# Redesigning an antibody against a small zinc finger protein

The starting design is an antibody Fv that meets its target, a small CPxCG-related zinc finger protein from Acrocarpospora, with its third heavy-chain loop (CDR-H3) and all three light-chain loops.

Target: MAYADWLAIYDRSYEDPPSTNIAECPDCGARELRLAFVQDTWNPERGVPRFWCGSCLTGIFFCGFTMPENATVVSAAEIPNFRIISPDD

Starting design: VH: QVQLVQSGGGVVQPRRSLRLSCAASGFTFSKYAMHWVRQAPGKGLEWVAVISYDGSEKYYADSVKGRFTVSRDNSKNTLYLQMNSLRAEDTSVYYCARELHESDEDLFATLDLGTWGQGTLVTVSS VL: QPVLTQPPSASGSPGQRVTISCSGSSSRFKRSFVNWYQQLPGTAPKLLIYSNYKRPSGVPDRFSGSKSGTSASLAISGLQSEDEAVYYCAAPSRDRGQGVVFGGGTKLTVL

Co-folded model of the target and the binder:
Amino acid sequence: MAYADWLAIYDRSYEDPPSTNIAECPDCGARELRLAFVQDTWNPERGVPRFWCGSCLTGIFFCGFTMPENATVVSAAEIPNFRIISPDD
Amino acid sequence: QVQLVQSGGGVVQPRRSLRLSCAASGFTFSKYAMHWVRQAPGKGLEWVAVISYDGSEKYYADSVKGRFTVSRDNSKNTLYLQMNSLRAEDTSVYYCARELHESDEDLFATLDLGTWGQGTLVTVSS
Amino acid sequence: QPVLTQPPSASGSPGQRVTISCSGSSSRFKRSFVNWYQQLPGTAPKLLIYSNYKRPSGVPDRFSGSKSGTSASLAISGLQSEDEAVYYCAAPSRDRGQGVVFGGGTKLTVL
């Protein structure tokens, strides 16, 4: 239901990071979306994207992907707990 | 030497059950996610299941979800596949496979299938 | 998940270079790391290439991989008769890594 909306914004944010700043959260409408990557220990080119709203703490995450240039790399501890939207929900 | 030795295959009738085993040696089993992959005779590879290093996460292909259960016993260095409600289309050689690298606490799996067992044939026939 | 498309067959003569393609169109595939597996006749698959281009220990450097957007490629240079096998590409089948999809396989014949 909501997953496709989250995925579309994520795809845009990945390709064009500044667009993240003006995008509205699909769930609450706030302009508080964040994209950060947890870097893989064994392959530094790979990062697990985390994409969430800082206002309502809802978001999605993925398997490890190629990180874009200028990716924001963080530790998992720096990412807040957020409610995960799943394609199976 | 890293080894995966499989057992438990055979011929079974439809709607019956079978449990496959995959015994690991030569590495710290409890640090690796494990996979099951199958191959029908004359066909390509089909991923079946994955289980996290501690068994806390399990995922299945849609074709087997609800019928197959992956499990592991880290004290025995053994991976299992419980196959219930077997169908003719489950006839395959079943491989266990180990992830290439140790699991990271922050990543479920990298899906790099580094070491493979020898395979075991399961035939489901009337 | 969309199918990973490989040609069903390929061929080359000893000493030549052959390439095998693997195509996917989803945004997931575009960003994914692709693996290649070699399956010699009557044997289990063997990881040949991971992370698009990396070779596990013991895989000769005449095997190489690359990826560009919707397409991945396995190249085999200095082709040898023992390279006759089926080659499978693989990628994540779901966004959160809850599965693997394999291509249909390419049967390589060495003439």

Binder residues carry H: or L: for the heavy or light chain, target residues have no prefix, and numbering is sequential along each chain. CDR-H3 and CDR-L2 sit against the target's loop from D40 to R46. CDR-L3 lies along F61 to C63, while CDR-L1 covers F65 and reaches the acidic helix residues D11 and E15.

All structures and outcomes here are computed predictions, judged at the interface, rather than measurements. Each step changes the best design so far, the incumbent, and is compared with it.

## Step 1: L:G97A

L:G97 in CDR-L3 only grazes C63. What does adding a methyl group do?

Predicted binding is weaker, so glycine stays. Alanine makes a backbone hydrogen bond with C63, but the pose shifts, breaking the bond from L:D95 to Y3 and bringing H:D62 near the like-charged D88. Those costs may outweigh the gain.

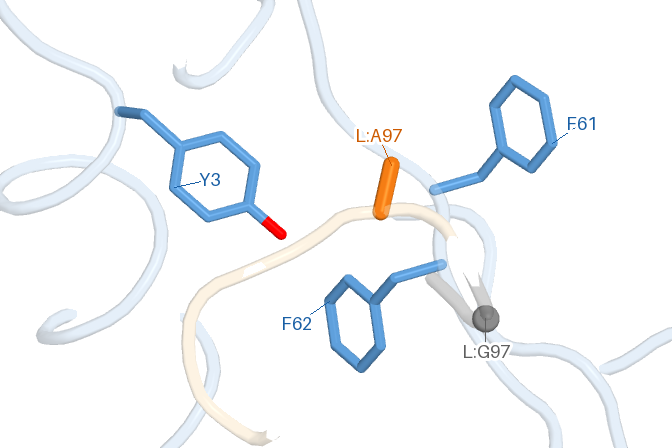
L:G97A near Y3, F61 and F62, with the old side chain gray, the new one orange and target residues blue. These views use one predicted model apiece and draw its polar contacts as dashes; the discussion ignores those that don't recur across predictions.

## Step 2: L:S27L and L:F33Y

In CDR-L1, L:S27 brushes D11, while L:F33 rests against E45, R46, F65 and T66. How do larger side chains fare?

Predicted binding is about the same, and neither change is kept. Leucine meets D11, and tyrosine lies against R46 and G64 in a shifted pose. Gains and losses plausibly cancel.

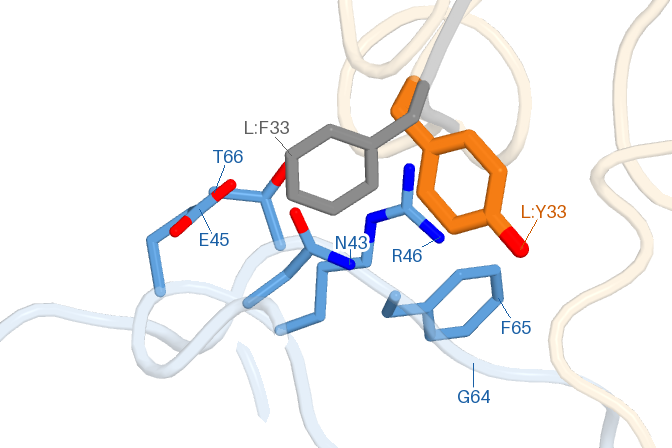
L:F33Y beside E45, R46, G64 and F65.

## Step 3: H:E102I and L:R94Y

H:E102 hydrogen-bonds to W42 through its backbone, and L:R94 hardly reaches C63. What happens when both lose their charge?

The modelled interface improves, making this the incumbent. The pose shifts, and isoleucine keeps the backbone bond while leaning on W42. Tyrosine nestles among L7, F62 and F65, its backbone bonding to Y3. Both cover hydrophobic surface, so either or both could be responsible.

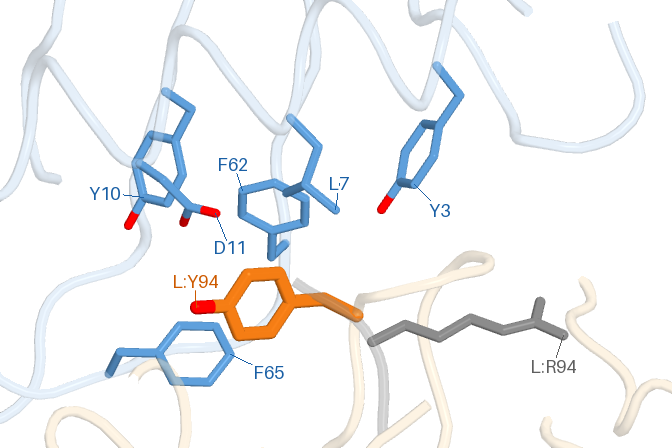
L:R94Y among Y3, L7, F62 and F65.

## Step 4: H:D112P and L:F33Y

H:D112 forms a salt bridge with R46, which L:F33 also touches. What do proline and tyrosine do here?

Predicted binding is much weaker, and both are dropped. Proline makes no steady contact, while tyrosine retains R46 and T66 but leaves E45 and F65. The lost salt bridge is a likely cause, though tyrosine may contribute.

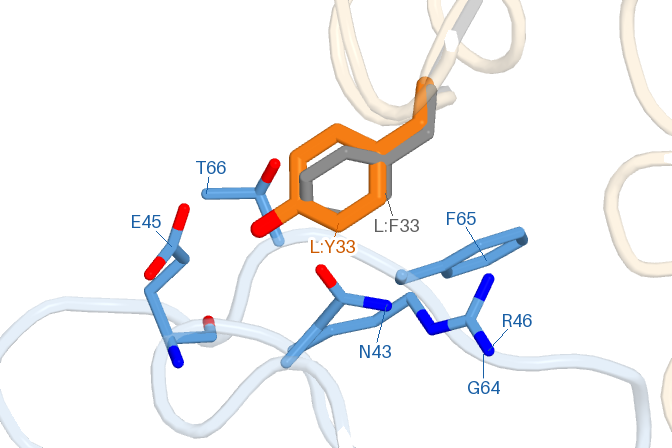
L:F33Y near E45, R46, F65 and T66.

## Step 5: L:Q98N

L:Q98 lies against F62 and hydrogen-bonds to the backbone of C63. Does a shorter amide matter?

This is a better predicted binder and becomes the incumbent. Asparagine keeps both contacts, and the neighbouring L:G97 gains a backbone bond to Y3. The shorter side chain may let the loop settle more snugly.

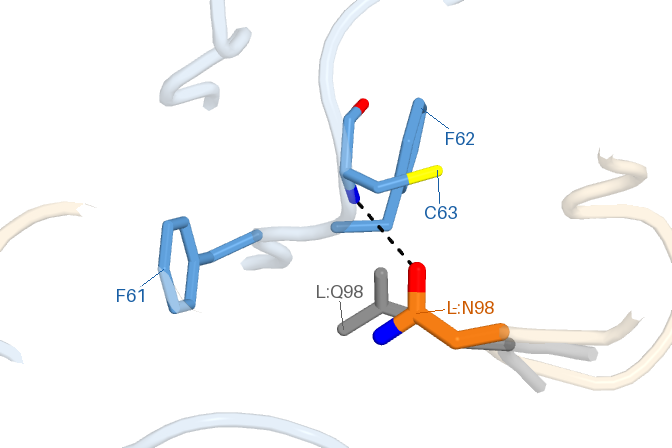
L:Q98N alongside F61, F62 and C63.

## Step 6: L:R96T

L:R96 now only skims Y3, P87 and D88. What difference does threonine make?

The modelled interface is essentially unchanged, and the incumbent keeps arginine. Threonine also just grazes Y3 and P87, suggesting that neither side chain contributes much.

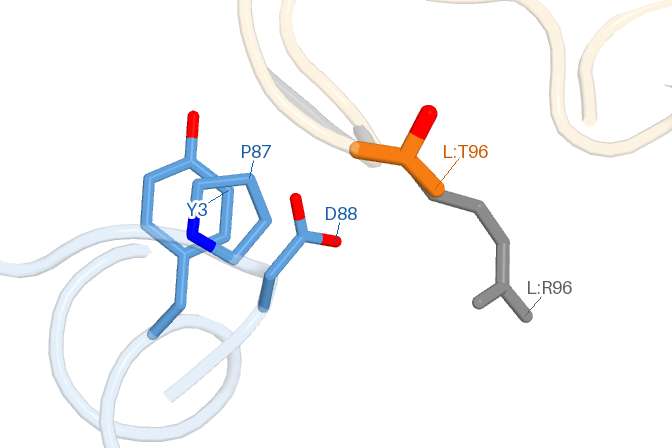
L:R96T near Y3, P87 and D88.

## Step 7: L:D95Y and L:G97Q

L:D95 lightly touches Y3 and L7, and the backbone of L:G97 bonds to Y3. How does CDR-L3 respond to more bulk?

The pair is predicted to weaken binding and is discarded. Tyrosine contacts Y3, L7 and P87, but glutamine has no steady partner and L:Y94 comes off F62. The new packing seems not to repay the disturbance.

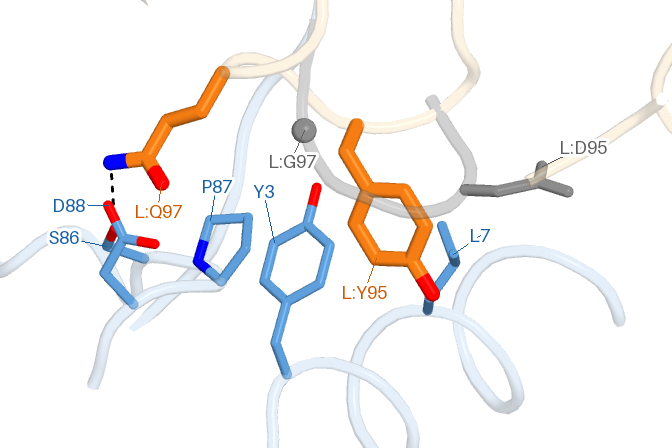
L:D95Y and L:G97Q near Y3, L7 and P87.

## Step 8: L:Y94R and L:G97P

L:Y94 sits among L7, Y10, F62 and F65 and hydrogen-bonds to D11. Its backbone, like that of L:G97, bonds to Y3. What follows from arginine and proline?

The modelled interface deteriorates sharply, so the incumbent stands. Proline meets Y3, F62 and P87, but arginine merely brushes L7, and L:N98 loses its bond to C63. Removing the aromatic ring probably hurts, and proline may also strain the loop.

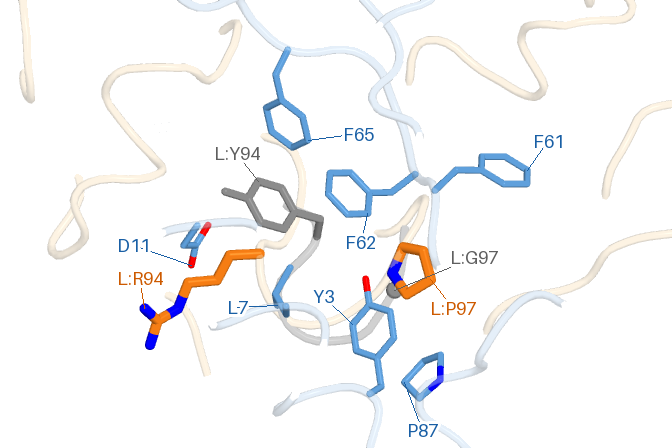
L:Y94R and L:G97P with Y3, L7, F62, F65 and P87.

## Step 9: L:K54Q

L:K54 in CDR-L2 has only glancing contact with W42 and N43. What if it becomes neutral?

The result is a poorer predicted binder, and lysine stays. Glutamine has no steady contact. Such faint contacts explain little, though lysine's charge may suit the nearby E45.

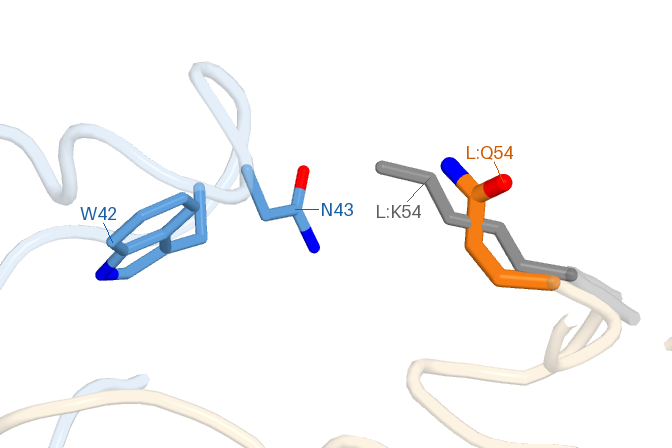
L:K54Q beside W42 and N43.

## Step 10: H:L107Q and H:A109V

In CDR-H3, H:L107 rests on D40 and V48, while H:A109 grazes C63. How do an amide and a branched side chain fit?

Predicted binding is stronger, and both join the incumbent. Glutamine keeps V48 and hydrogen-bonds to D40, valine still only grazes C63, and L:K54 gains a salt bridge with E45. A polar partner for D40 is a plausible reason, but the changes are not tested separately.

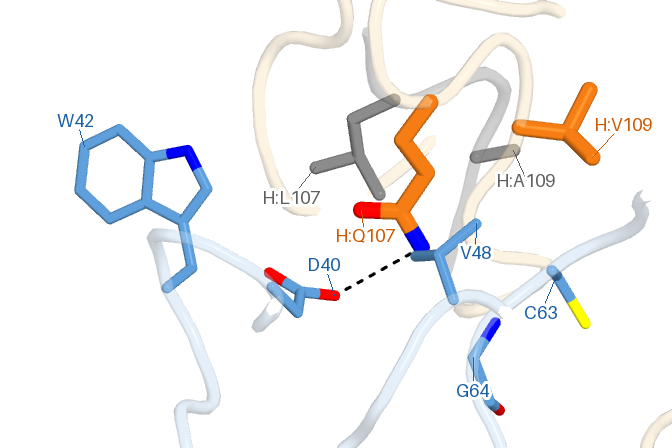
H:L107Q and H:A109V with D40, V48 and C63.

## Step 11: L:D95G

L:D95 still scarcely touches Y3 and L7. What does removing its side chain do?

Predicted binding is far weaker, so aspartate remains. Glycine makes no steady contact, L:Y94 leaves Y10, and the new bonds to D40 and E45 disappear. Aspartate's own contacts cannot explain this; it may help hold the loop in shape.

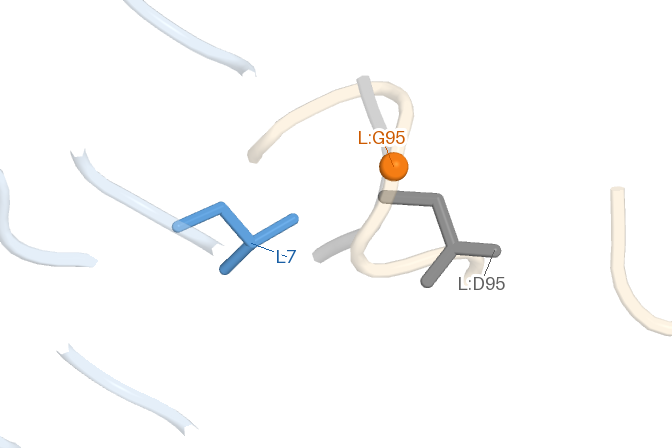
L:D95G near L7.

## Step 12: L:R28Y and L:D95T

L:R28 lies on L7 and forms a salt bridge with D11, while L:D95 skims Y3 and L7. How do uncharged replacements compare?

They give a much poorer predicted binder and are set aside. Tyrosine only brushes F65, threonine barely reaches Y3 and P87, and L:Y94 loses its bond to Y3. Both the missing salt bridge and a disturbed CDR-L3 could contribute.

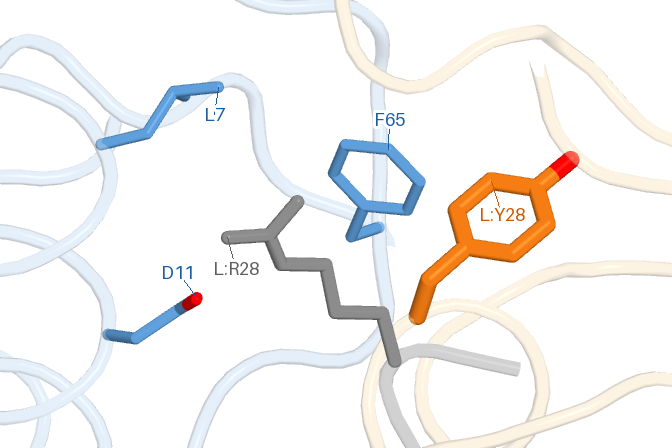
L:R28Y with L7, D11 and F65.

## Step 13: H:Q107Y and L:D95I

H:Q107 bonds to D40 and touches V48, and L:D95 sits at the fringe of Y3 and L7. What comes of more hydrophobic side chains?

The modelled interface deteriorates markedly, and neither is kept. Tyrosine touches D40 and V48 without the hydrogen bond, isoleucine meets P87, and the pose shifts, putting H:D62 near D88. The lost bond and the charge repulsion may both count.

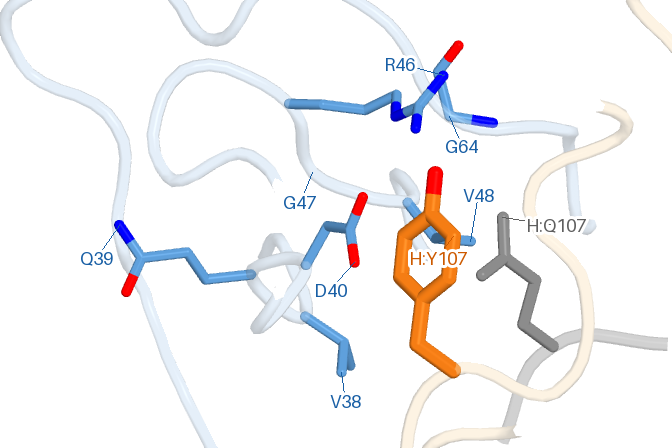
H:Q107Y near D40, R46 and V48.

## Step 14: L:S32R

The small L:S32 in CDR-L1 sits against F65. What does a long, positive side chain do there?

It is predicted to weaken binding greatly, so serine stays. Arginine gives up F65 and just grazes G64, while H:Q107 loses its bond to D40 and H:F108 leaves F61. The site probably lacks room for it.

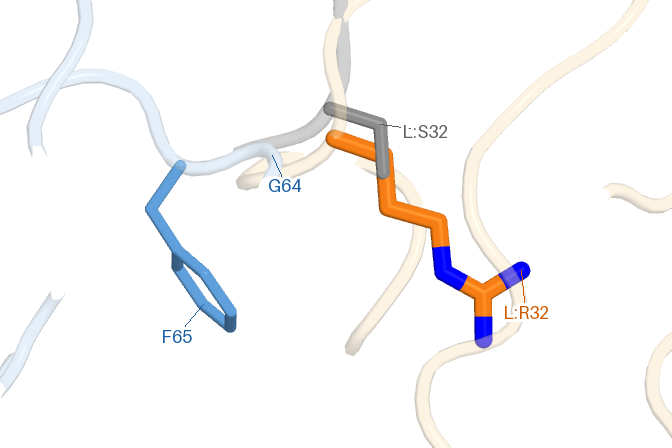
L:S32R beside G64 and F65.

## Step 15: L:Y53F and L:N98D

L:Y53 brushes E45, while L:N98 touches F62 and bonds to the backbone of C63. Do two changes that nearly preserve shape register?

Predicted binding is much weaker, and the incumbent holds. Phenylalanine has no steady contact, and aspartate keeps asparagine's contacts while also packing against C63. The contacts leave the drop unexplained, though burying a charge beside F62 could be costly.

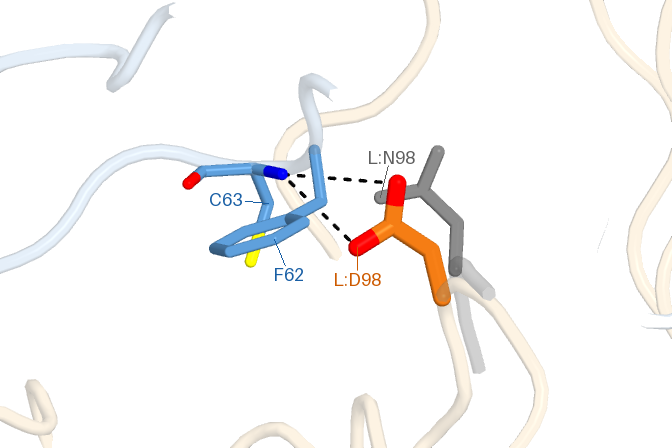
L:N98D next to F62 and C63.

## Step 16: H:V109E and L:F33Y

H:V109 grazes C63, and L:F33 spans E45, R46, F65 and T66. What does added polarity bring?

The modelled interface deteriorates, and both are rejected. Glutamate still only skims C63. Tyrosine hydrogen-bonds to R46 but loses its other partners, and H:Q107 trades V48 for T41 and W42. Lost packing or an unpaired charge may be responsible.

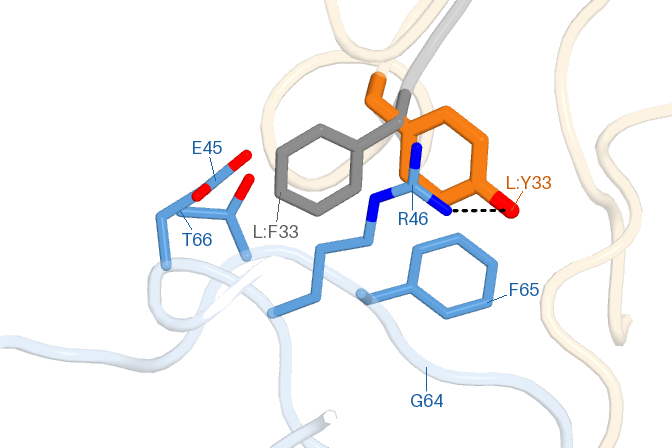
L:F33Y among E45, R46, F65 and T66.

## The resulting design

The best design carries H:E102I, H:L107Q, H:A109V, L:R94Y and L:Q98N, from steps 3, 5 and 10. It is a far better predicted binder than the start, with a confidently modelled interface.

Final design: VH: QVQLVQSGGGVVQPRRSLRLSCAASGFTFSKYAMHWVRQAPGKGLEWVAVISYDGSEKYYADSVKGRFTVSRDNSKNTLYLQMNSLRAEDTSVYYCARELHISDEDQFVTLDLGTWGQGTLVTVSS VL: QPVLTQPPSASGSPGQRVTISCSGSSSRFKRSFVNWYQQLPGTAPKLLIYSNYKRPSGVPDRFSGSKSGTSASLAISGLQSEDEAVYYCAAPSYDRGNGVVFGGGTKLTVL

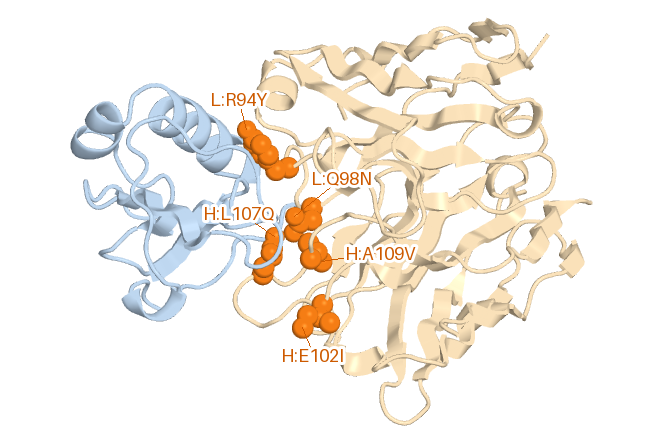
The final complex, with the target pale blue, the binder pale orange and the changed side chains as orange spheres.

## What this target wants

The predictions favor covering the target's hydrophobic patches: an aromatic ring at L:94 against L7, Y10, F62 and F65, a nonpolar side chain at H:102 against W42, and phenylalanine at L:33 across R46 and F65. They also favor neutral amides, with asparagine at L:98 for the backbone of C63 and glutamine at H:107 for D40. Of these preferences, only the one at L:98 rests on a single change.

Complementary charges surround those contacts in the model. L:R28 and L:R31 face the acidic helix, L:K54 pairs with E45, and H:D112 pairs with R46.

The predictions argue against removing those charges, putting a bulky side chain at L:32, or replacing L:D95 or L:G97, which may matter for loop shape. Acids at L:98 and H:109 also look unfavorable, though each appears only in a pair. A new contact tends to help predicted binding only when the main existing ones survive.